The target is UPF0102 protein A2Y33_03035, from an unclassified member of the Spirochaetota.

Target sequence: MAKSNKAFGDYGEDIAGRYLEGLGYRLLAKNYRNRYGEIDLILLDNGVLVLAEVKIRRNPDDAGLEDTISMTKIKKILKCAEIYLEGNVVEFKEMRIDAVLVLEGSGAQRINHIKDIY

Starting nanobody, numbered sequentially along the chain: QVQLVESGGGLVQPGRSLRLSCAASGYKIRSSSMAWYRQAPGKQRELVASIGLAGDTDYADSVKGRFTISRDNGKNTVYLQMNSLKPEDTAVYYCNVRVKDYWGQGTQVTVSS

Predicted structure:
Amino acid sequence: MAKSNKAFGDYGEDIAGRYLEGLGYRLLAKNYRNRYGEIDLILLDNGVLVLAEVKIRRNPDDAGLEDTISMTKIKKILKCAEIYLEGNVVEFKEMRIDAVLVLEGSGAQRINHIKDIY
Amino acid sequence: QVQLVESGGGLVQPGRSLRLSCAASGYKIRSSSMAWYRQAPGKQRELVASIGLAGDTDYADSVKGRFTISRDNGKNTVYLQMNSLKPEDTAVYYCNVRVKDYWGQGTQVTVSS
């Protein structure tokens, strides 16, 4: 059961990653973790460092993405990113946090990508 | 071109206050940890205060309780409020974007009678 939830989350991150790469973003890291938290995807979008939070849902009625991403979570992402940037040389002039909601309905997949939620 | 311009330094008497400003251009300061360093004559440059991406702050022991770092992302500016200044605070103060190793030119603070 915990294994199924992790596998479903990993699947969602794969979908979001491919979607963002299809937009021209370059993937730098996936599922980056440290003592402050985790960042689902780290990418570059034309000189902008993008920290993507991914949610995957089976039920379209659960599409209230901004209701599930709190300021507490945003601060954890930012602290986690600070450690990533101390250990990795990345050229960028701006950073943003994006949310990617993957909706896995019967026979249809939709992606809701909200830029710069912070 | 990234530029960091410090201002607000000067000559003040002990016990007085100064507020330093660091205006950034060509770089969004919300995207990095920002810091103030200082260098007194004949000494190594030392970290004074830092403010992280999430707004968490840290201070050198010698300035805790007297100095406050803050930033205004809308004005793209970092501040250092320096209260209860002592002669030992005399130095050139530098603004720094830590992740990118960008530095300002510095502003002189002199605390003397």
């Amino acid at each position: 059961m915990a294994k199924s939830n992790k596998a479903f989350g990993d699947y969602g991150e794969d979908i979001a990653g491919r979607y963002l790469e299809g937009l021209g973003y370059r993937l730098l890291a996936k599922n980056y973790r440290n003592r402050y938290g985790e960042i689902d995807l780290i990418l570059l979008d034309n000189g902008v460092l993008v920290l993507a939070e991914v949610k995957i849902r089976r039920n379209p009625d659960d599409a209230g993405l901004e209701d599930t991403i709190s300021m507490t979570k945003i601060k954890k992402i930012l602290k986690c990113a600070e450690i990533y940037l101390e250990g990795n040389v990345v050229e960028f002039k701006e950073m943003r946090i994006d949310a990617v909601l993957v909706l896995e309905g019967s026979g249809a997949q939709r992606i809701n990508h909200i830029k710069d939620i912070y | 071109q990234v530029q960091l311009v410090e201002s607000g330094g000067g000559l003040v008497q002990p016990g007085r206050s100064l507020r330093l400003s660091c205006a950034a251009s060509g770089y969004k300061i919300r995207s990095s940890s920002m810091a103030w360093y200082r260098q007194a004559p004949g000494k190594q440059r030392e970290l004074v205060a830092s403010i992280g991406l999430a707004g968490d702050t840290d201070y050198a022991d010698s300035v805790k309780g007297r100095f406050t770092i803050s930033r205004d992302n809308g004005k793209n500016t970092v501040y250092l409020q320096m209260n209860s200044l002592k002669p030992e605070d005399t130095a050139v103060y530098y603004c720094n974007v830590r992740v990118k190793d960008y530095w300002g030119q510095g502003t002189q603070v002199t605390v003397s009678s």

Every structure here is computed, and every effect on binding is a prediction rather than a measurement.

## Three larger side chains

What happens if the binder takes Tyr27Trp and Ser31Arg in CDR1, together with Leu53Phe in CDR2? The mutant is predicted to be strongly deleterious and is set aside. Originally, Tyr27 rests on target Lys93, Ser31 hydrogen-bonds to the backbone of target Met95, and Leu53 lies against target Leu78, Ala81, Glu82 and Met95. The mutant cannot be placed reliably, and this result alone singles out none of the three changes.

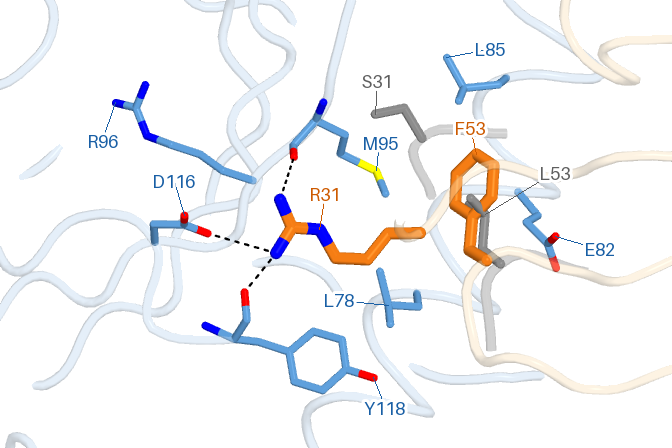
Leu53Phe and Ser31Arg with target residues including Leu78, Glu82, Met95 and Asp116; in the close-ups, old side chains are gray, new ones orange and target residues blue. The close-ups each come from a single predicted structure, whose polar contacts are dashed; the description keeps to bonds found in a majority of the models.

## An acid at position 27

Would Tyr27Asp suit the neighboring target Lys93? It scores below the working design, which is still the starting sequence. Opposite charges can attract, but no dependable pose emerges to show such a pairing. A short, strongly hydrated carboxylate may be a poor substitute for a ring lying against the lysine.

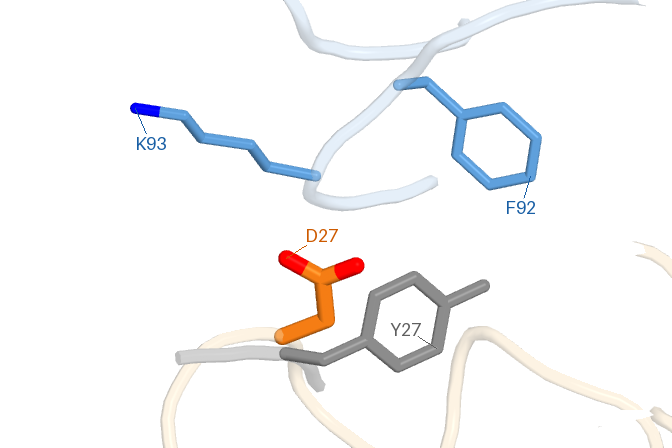
Tyr27Asp with target Phe92 and Lys93.

## A ring at position 33

Can Ser33Tyr, which keeps a hydroxyl in CDR1, do the serine's job? The mutation is computed to be highly unfavorable. Ser33 hydrogen-bonds to Glu82 on a target helix, while the mutant's placement is uncertain. Tyrosine carries its hydroxyl much farther from the backbone, so it probably overshoots or crowds this site.

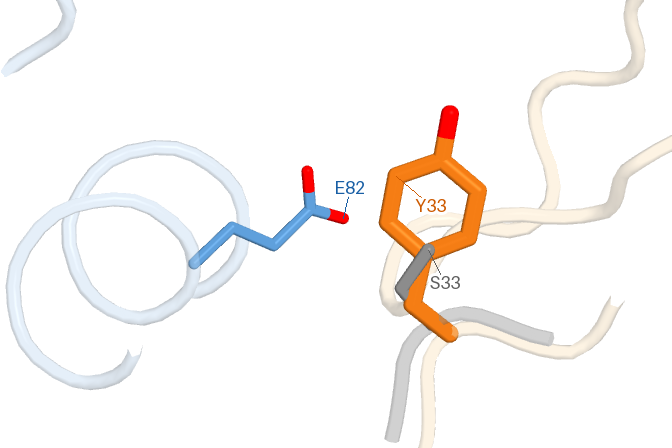
Ser33Tyr with target Glu82.

## An amide at position 27

How does Tyr27Gln fare? It is predicted to be neutral, and tyrosine stays. Gln27 only grazes target Phe92 and Lys93, but binder Lys28 gains a salt bridge to target Glu94, and binder Leu53 gains a backbone hydrogen bond with target Glu82. These may offset the lost packing, so a ring seems dispensable in this design.

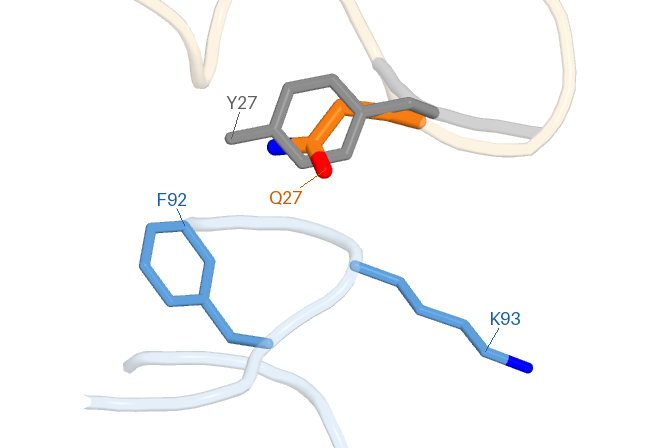
Tyr27Gln with target Phe92 and Lys93.

## Positions 27, 31 and 53 revisited

What if Tyr27Trp and Ser31Arg come with Leu53Asn? The mutant scores level with the working design and is not adopted. In a shifted pose, Trp27 lies on target Phe92 and Met95, and Asn53 on target Leu78 alone. Arg31 hydrogen-bonds to the target backbone at Met95 and Tyr118 and pairs with target Asp116, a salt bridge that binder Arg30 loses.

Only position 53 separates this mutant from the first, so phenylalanine is the costly choice in this background, perhaps because its rigid ring fits poorly against the helix.

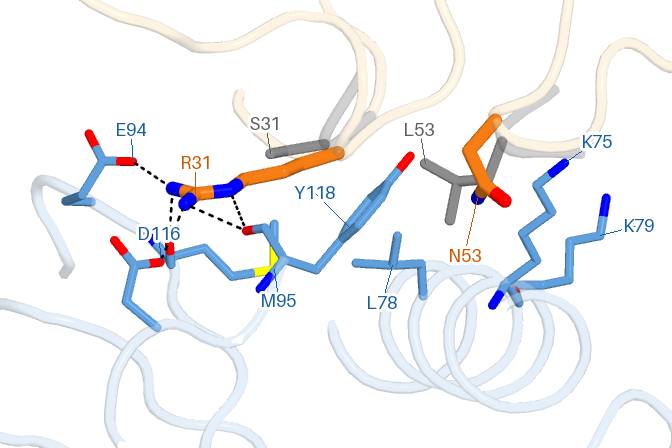
Ser31Arg and Leu53Asn with target Leu78, Met95, Asp116 and Tyr118, the old binder overlaid on the new pose.

## Branching at position 54

Does Ala54Val in CDR2 make better use of the target helix? The mutant is predicted to bind more weakly, so alanine remains. Its methyl group sits against target Lys75 and Lys79. Valine yields no trustworthy pose, and a plausible reading is that this spot has little room for a branched side chain.

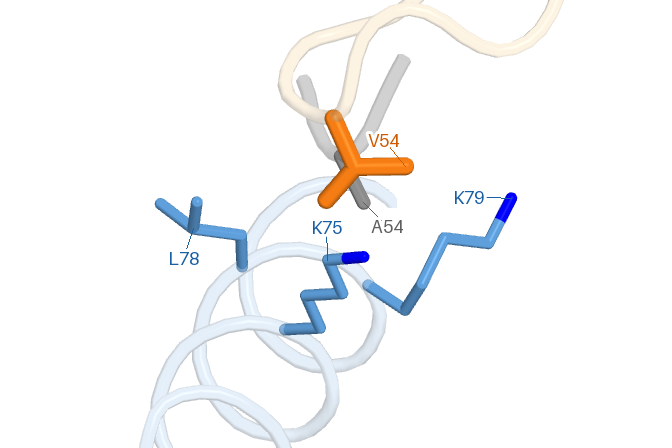
Ala54Val with target Lys75, Leu78 and Lys79.

## Leucine at position 31

What does Ser31Leu do? It is predicted to stabilize the complex, and the mutant becomes the working design. Serine's hydrogen bond to the target Met95 backbone gives way to leucine packing against target Phe92 and Glu94. Binder Lys28 and Arg30 both gain salt bridges to Glu94, although Arg30 releases target Asp116, and the binder's contacts with target Lys93 (from Tyr27) and Leu78 (from Leu53) are lost. The new nonpolar contact and charge pairs may outweigh those losses.

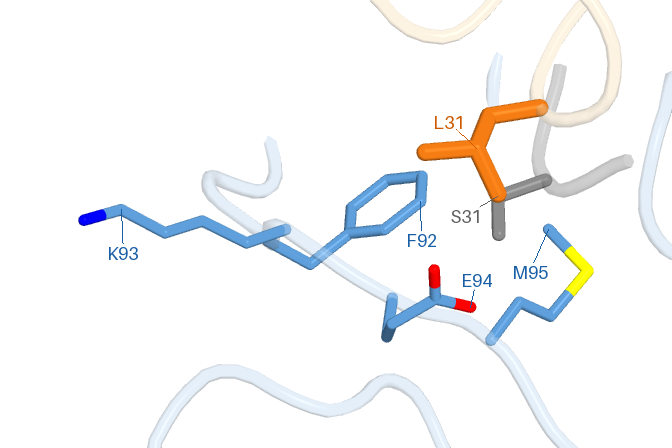
Ser31Leu with target Phe92, Lys93, Glu94 and Met95.

## A ring at position 31

With target Phe92 so close, how does Leu31Phe compare? It scores far below the working design. Aromatic rings can stack, but here leucine's contacts with target Phe92 and Glu94 give way to an uncertain pose. The broad, rigid ring may not fit where a more flexible chain does.

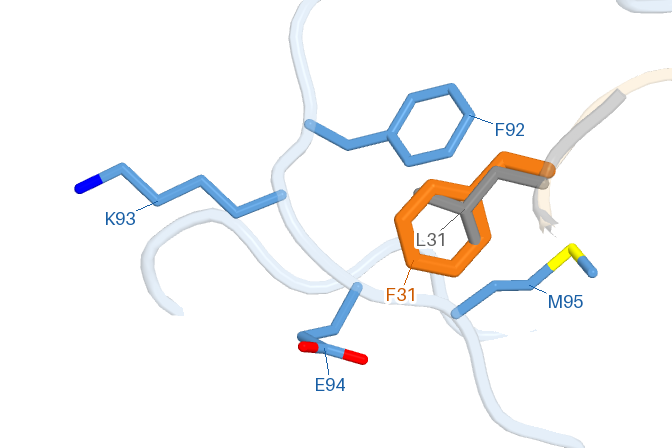
Leu31Phe with target Phe92, Lys93, Glu94 and Met95.

## Proline in CDR3

What follows from Lys100Pro? The mutation is predicted to be beneficial and is carried forward. Lys100 has a salt bridge to Glu91 in a target loop, whereas Pro100 makes no lasting target contact. Elsewhere, binder Leu53 gains a backbone hydrogen bond with target Glu82. The local contacts do not explain the gain, though proline may help by stiffening CDR3.

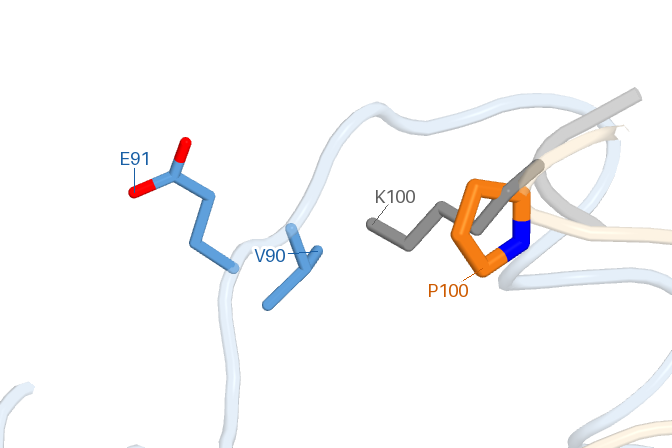
Lys100Pro with target Val90 and Glu91.

## Changes across CDR2 and CDR3

How does the binder respond to Leu53Lys, Arg98His and Val99Trp together? They are predicted to destabilize the complex severely and are dropped. In the working design, Leu53 touches target Glu82 and Met95, Arg98 forms a salt bridge with target Glu86, and Val99 leans on that same glutamate. With no reliable mutant pose, the cause could be added charge, a weakened ion pair, extra bulk or some combination.

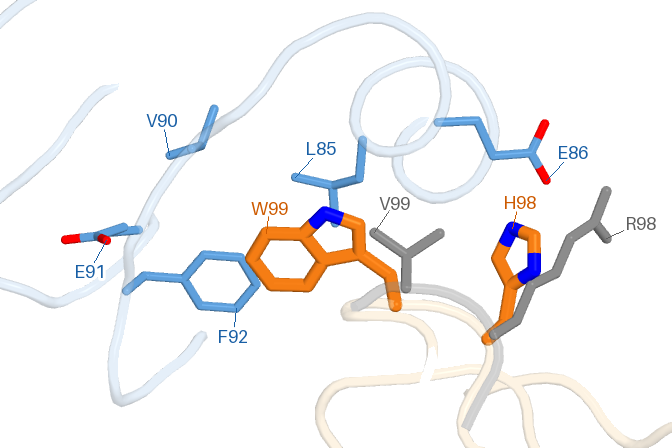
Val99Trp and Arg98His with target Leu85, Glu86 and Phe92, the mutant overlaid on the earlier design's pose.

## Arginine at position 52

Can Gly52Arg in CDR2 make use of the nearby target Glu82? It is computed to be very unfavorable, and glycine stays. Like glycine, arginine merely brushes Glu82, without forming a salt bridge. Binder Asp56 pairs with target Lys79 and escapes the like charge of Glu82, while Leu53 replaces Ala54 against target Leu78. These contacts do not account for the loss; a large side chain might strain the binder's own loop.

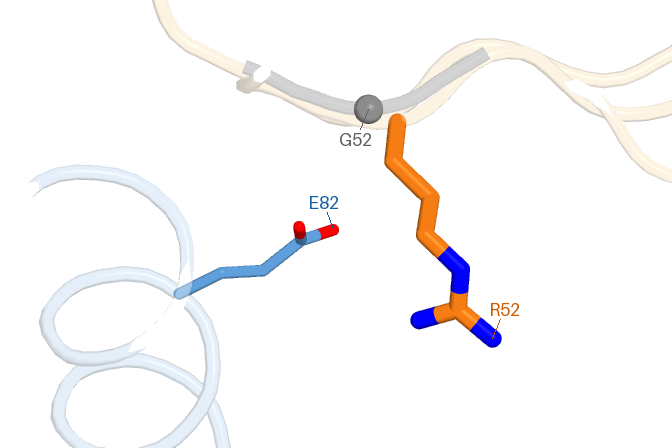
Gly52Arg with target Glu82.

## Threonine at position 31

Is Leu31Thr a workable exchange? The mutant is predicted to bind much more weakly, and its pose is unresolved. Threonine is probably too short to reproduce leucine's packing on target Phe92 and Glu94. Yet the still smaller serine is accommodated in the starting design, so branching next to the backbone may also matter.

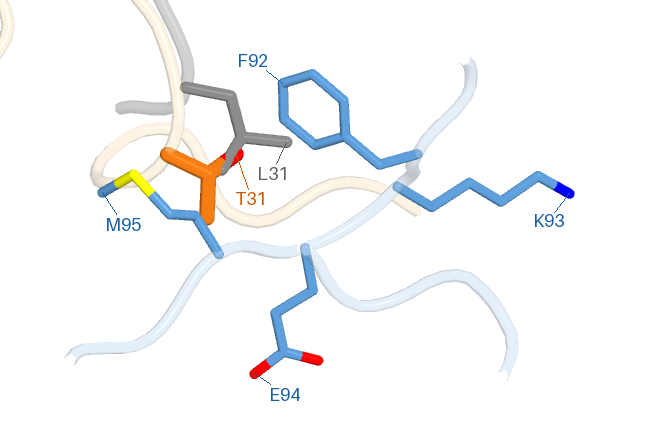
Leu31Thr with target Phe92, Lys93, Glu94 and Met95.

## Another base at position 28

Does it matter if Lys28Arg swaps one positive charge in CDR1 for another? The swap is predicted to be deleterious, and lysine is retained. Both residues form a salt bridge with target Glu94, so the contacts leave the difference unexplained.

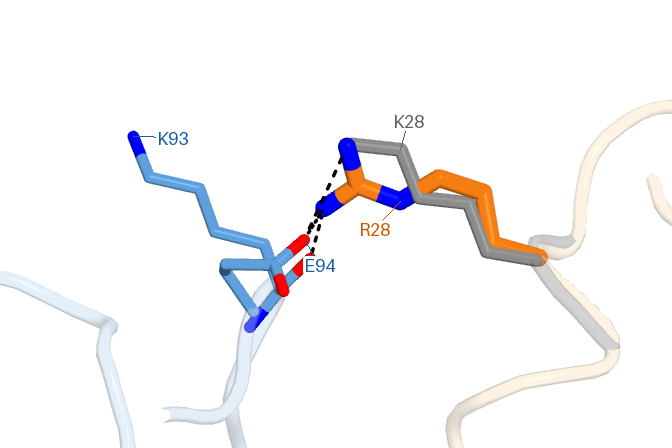
Lys28Arg with target Lys93 and Glu94.

## Changes across CDR1 and CDR3

What do Gly26Asp, Leu31Gly and Val99Ala do together? The mutant scores above the working design and takes its place. The pose shifts, and Asp26 forms a salt bridge with target Lys93, where glycine had no regular partner. Gly31 only skims target Leu85, Phe92 and Met95, while position 99 moves from target Glu86 to Leu85.

Binder Tyr27 now lies on target Phe92 and Lys93, and Lys28 makes a backbone-to-backbone hydrogen bond with Lys93. Among the losses are binder Arg30's salt bridge to target Glu94 and Leu53's contact with target Met95. Smaller side chains may let CDR1 settle against the target loop, but no single mutation can be credited.

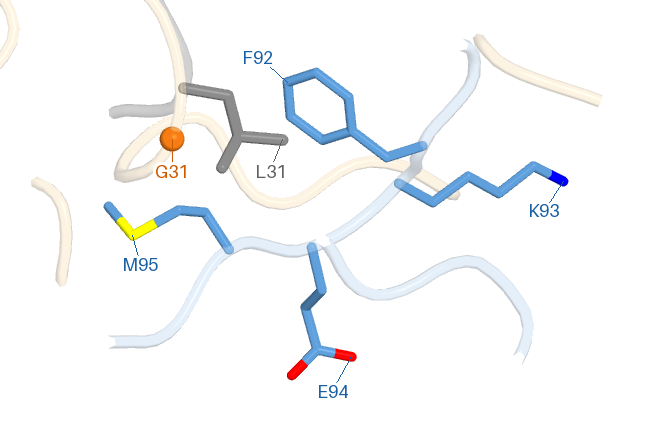
Leu31Gly with target Phe92, Lys93, Glu94 and Met95.

## Methionine at position 53

What is the effect of Leu53Met? The mutant is predicted to bind more tightly and becomes the working design. Like leucine, methionine lies against target Leu78 and Glu82 and keeps the backbone hydrogen bond with Glu82. Binder Ser33 regains its hydrogen bond to Glu82, although Asp56 trades its salt bridge with target Lys79 for a place near that acid, and Tyr102 loses a hydrogen bond to target Glu91. With such mixed changes, a better fit of the flexible, unbranched chain is only a tentative explanation.

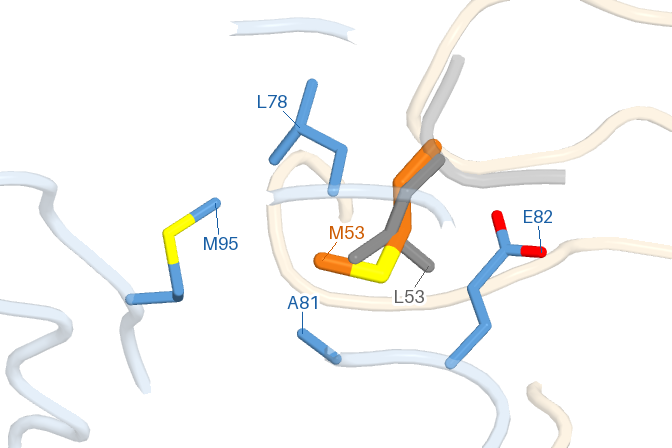
Leu53Met with target Leu78, Ala81, Glu82 and Met95.

## Polar residues along CDR1

How do Tyr27Asn, Arg30Gln and Gly31Ser fare as a set? They are predicted to be strongly deleterious, with no credible pose, and are discarded. They remove the ring covering target Phe92 and Lys93, replace the arginine that binds target Asp116 and the Met95 backbone, and add a side chain where glycine sits near target Leu85. Any of these could contribute.

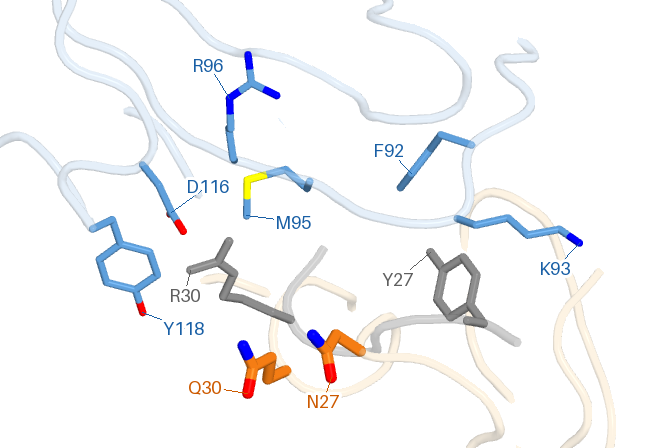
Tyr27Asn and Arg30Gln with target Phe92, Lys93, Met95 and Asp116, the mutant overlaid on the earlier design's pose.

## Position 28 in the shifted pose

What does Lys28Arg do now that the binder sits differently? This time it is predicted to be neutral, and lysine stays. Either residue rests on target Glu94 and hydrogen-bonds backbone to backbone with target Lys93. That bond needs no particular side chain, which may explain why the swap matters less than before.

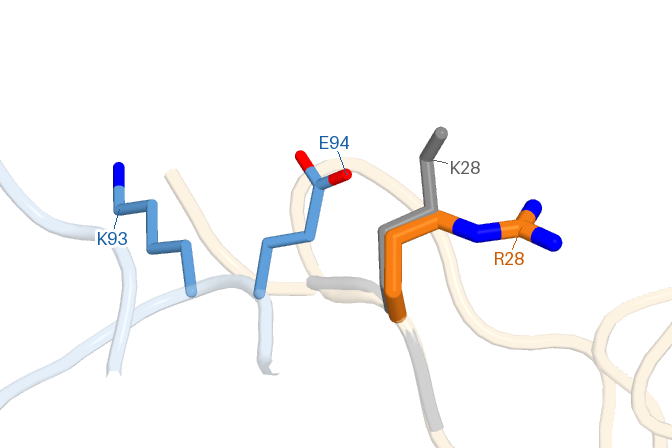
Lys28Arg with target Lys93 and Glu94.

## A longer acid at position 26

Does the extra reach of Asp26Glu change anything? The mutant scores about the same, so aspartate is kept. In the current working design, Asp26 has only a glancing contact with target Lys93, and glutamate does no more. The earlier salt bridge does not appear to be a fixed feature of the interface.

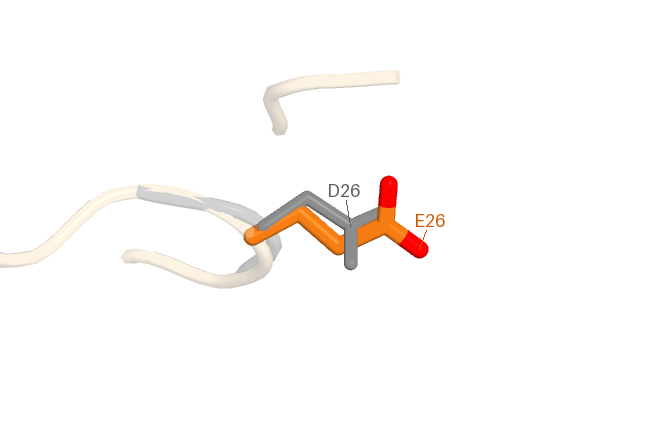
Asp26Glu, with no target residue near enough to be drawn.

## Serine at position 98

What happens when Arg98Ser removes a charge from CDR3? It is computed to make little difference and is not adopted. Arg98, once paired with target Glu86, now scarcely reaches it, and serine has no consistent target contact. There seems to be little here to lose.

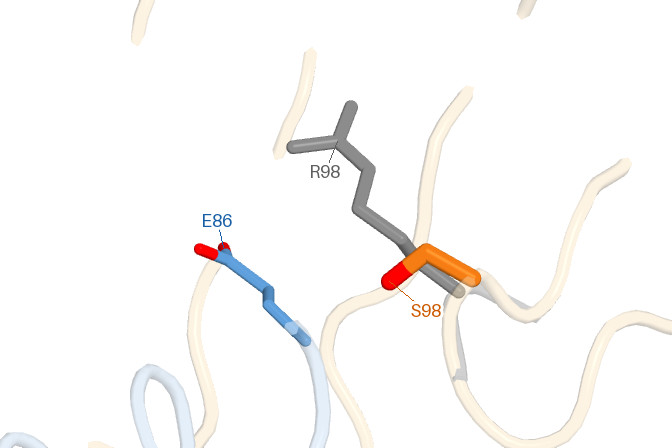
Arg98Ser with target Glu86.

## What does this target want?

The best design overall carries Gly26Asp, Ser31Gly, Leu53Met, Val99Ala and Lys100Pro. It scores far above the starting nanobody, and its interface is predicted with confidence.

Final sequence: QVQLVESGGGLVQPGRSLRLSCAASDYKIRGSSMAWYRQAPGKQRELVASIGMAGDTDYADSVKGRFTISRDNGKNTVYLQMNSLKPEDTAVYYCNVRAPDYWGQGTQVTVSS

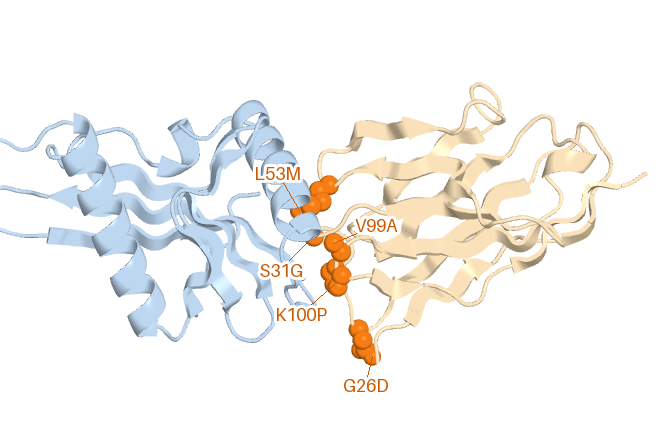
The whole final complex, with the target pale blue, the binder pale orange and the side chains that differ from the start as orange spheres.

Along the target's loop and strand, the predictions favor a CDR1 that combines packing with backbone hydrogen bonds. Binder Tyr27 covers target Phe92 and Lys93, flanked by framework Val2 on Lys93 and CDR3 Pro100 on Phe92. Binder Lys28 bonds to the Lys93 backbone, while Arg30 supplies a positive charge for target Asp116 and a hydrogen bond to the Met95 backbone. Position 31 depends on context: leucine is favored in the earlier pose, and glycine, with its accompanying mutations, in the later one.

On the target helix, the predictions favor a flexible, nonpolar Met53 against Leu78 and Glu82, with small binder residues around it: Ser33 bonding to Glu82, Ala54 against Lys75 and Lys79, and Ala99 against Leu85. Positions 26 and 98 appear more forgiving.

The predictions argue against added bulk at binder positions 33, 52 and 54, phenylalanine or threonine at 31, aspartate at 27 and, in the background tested, phenylalanine at 53. They also give little reason to add a charge simply because an opposite one lies nearby, since fit seems to count for more on this surface.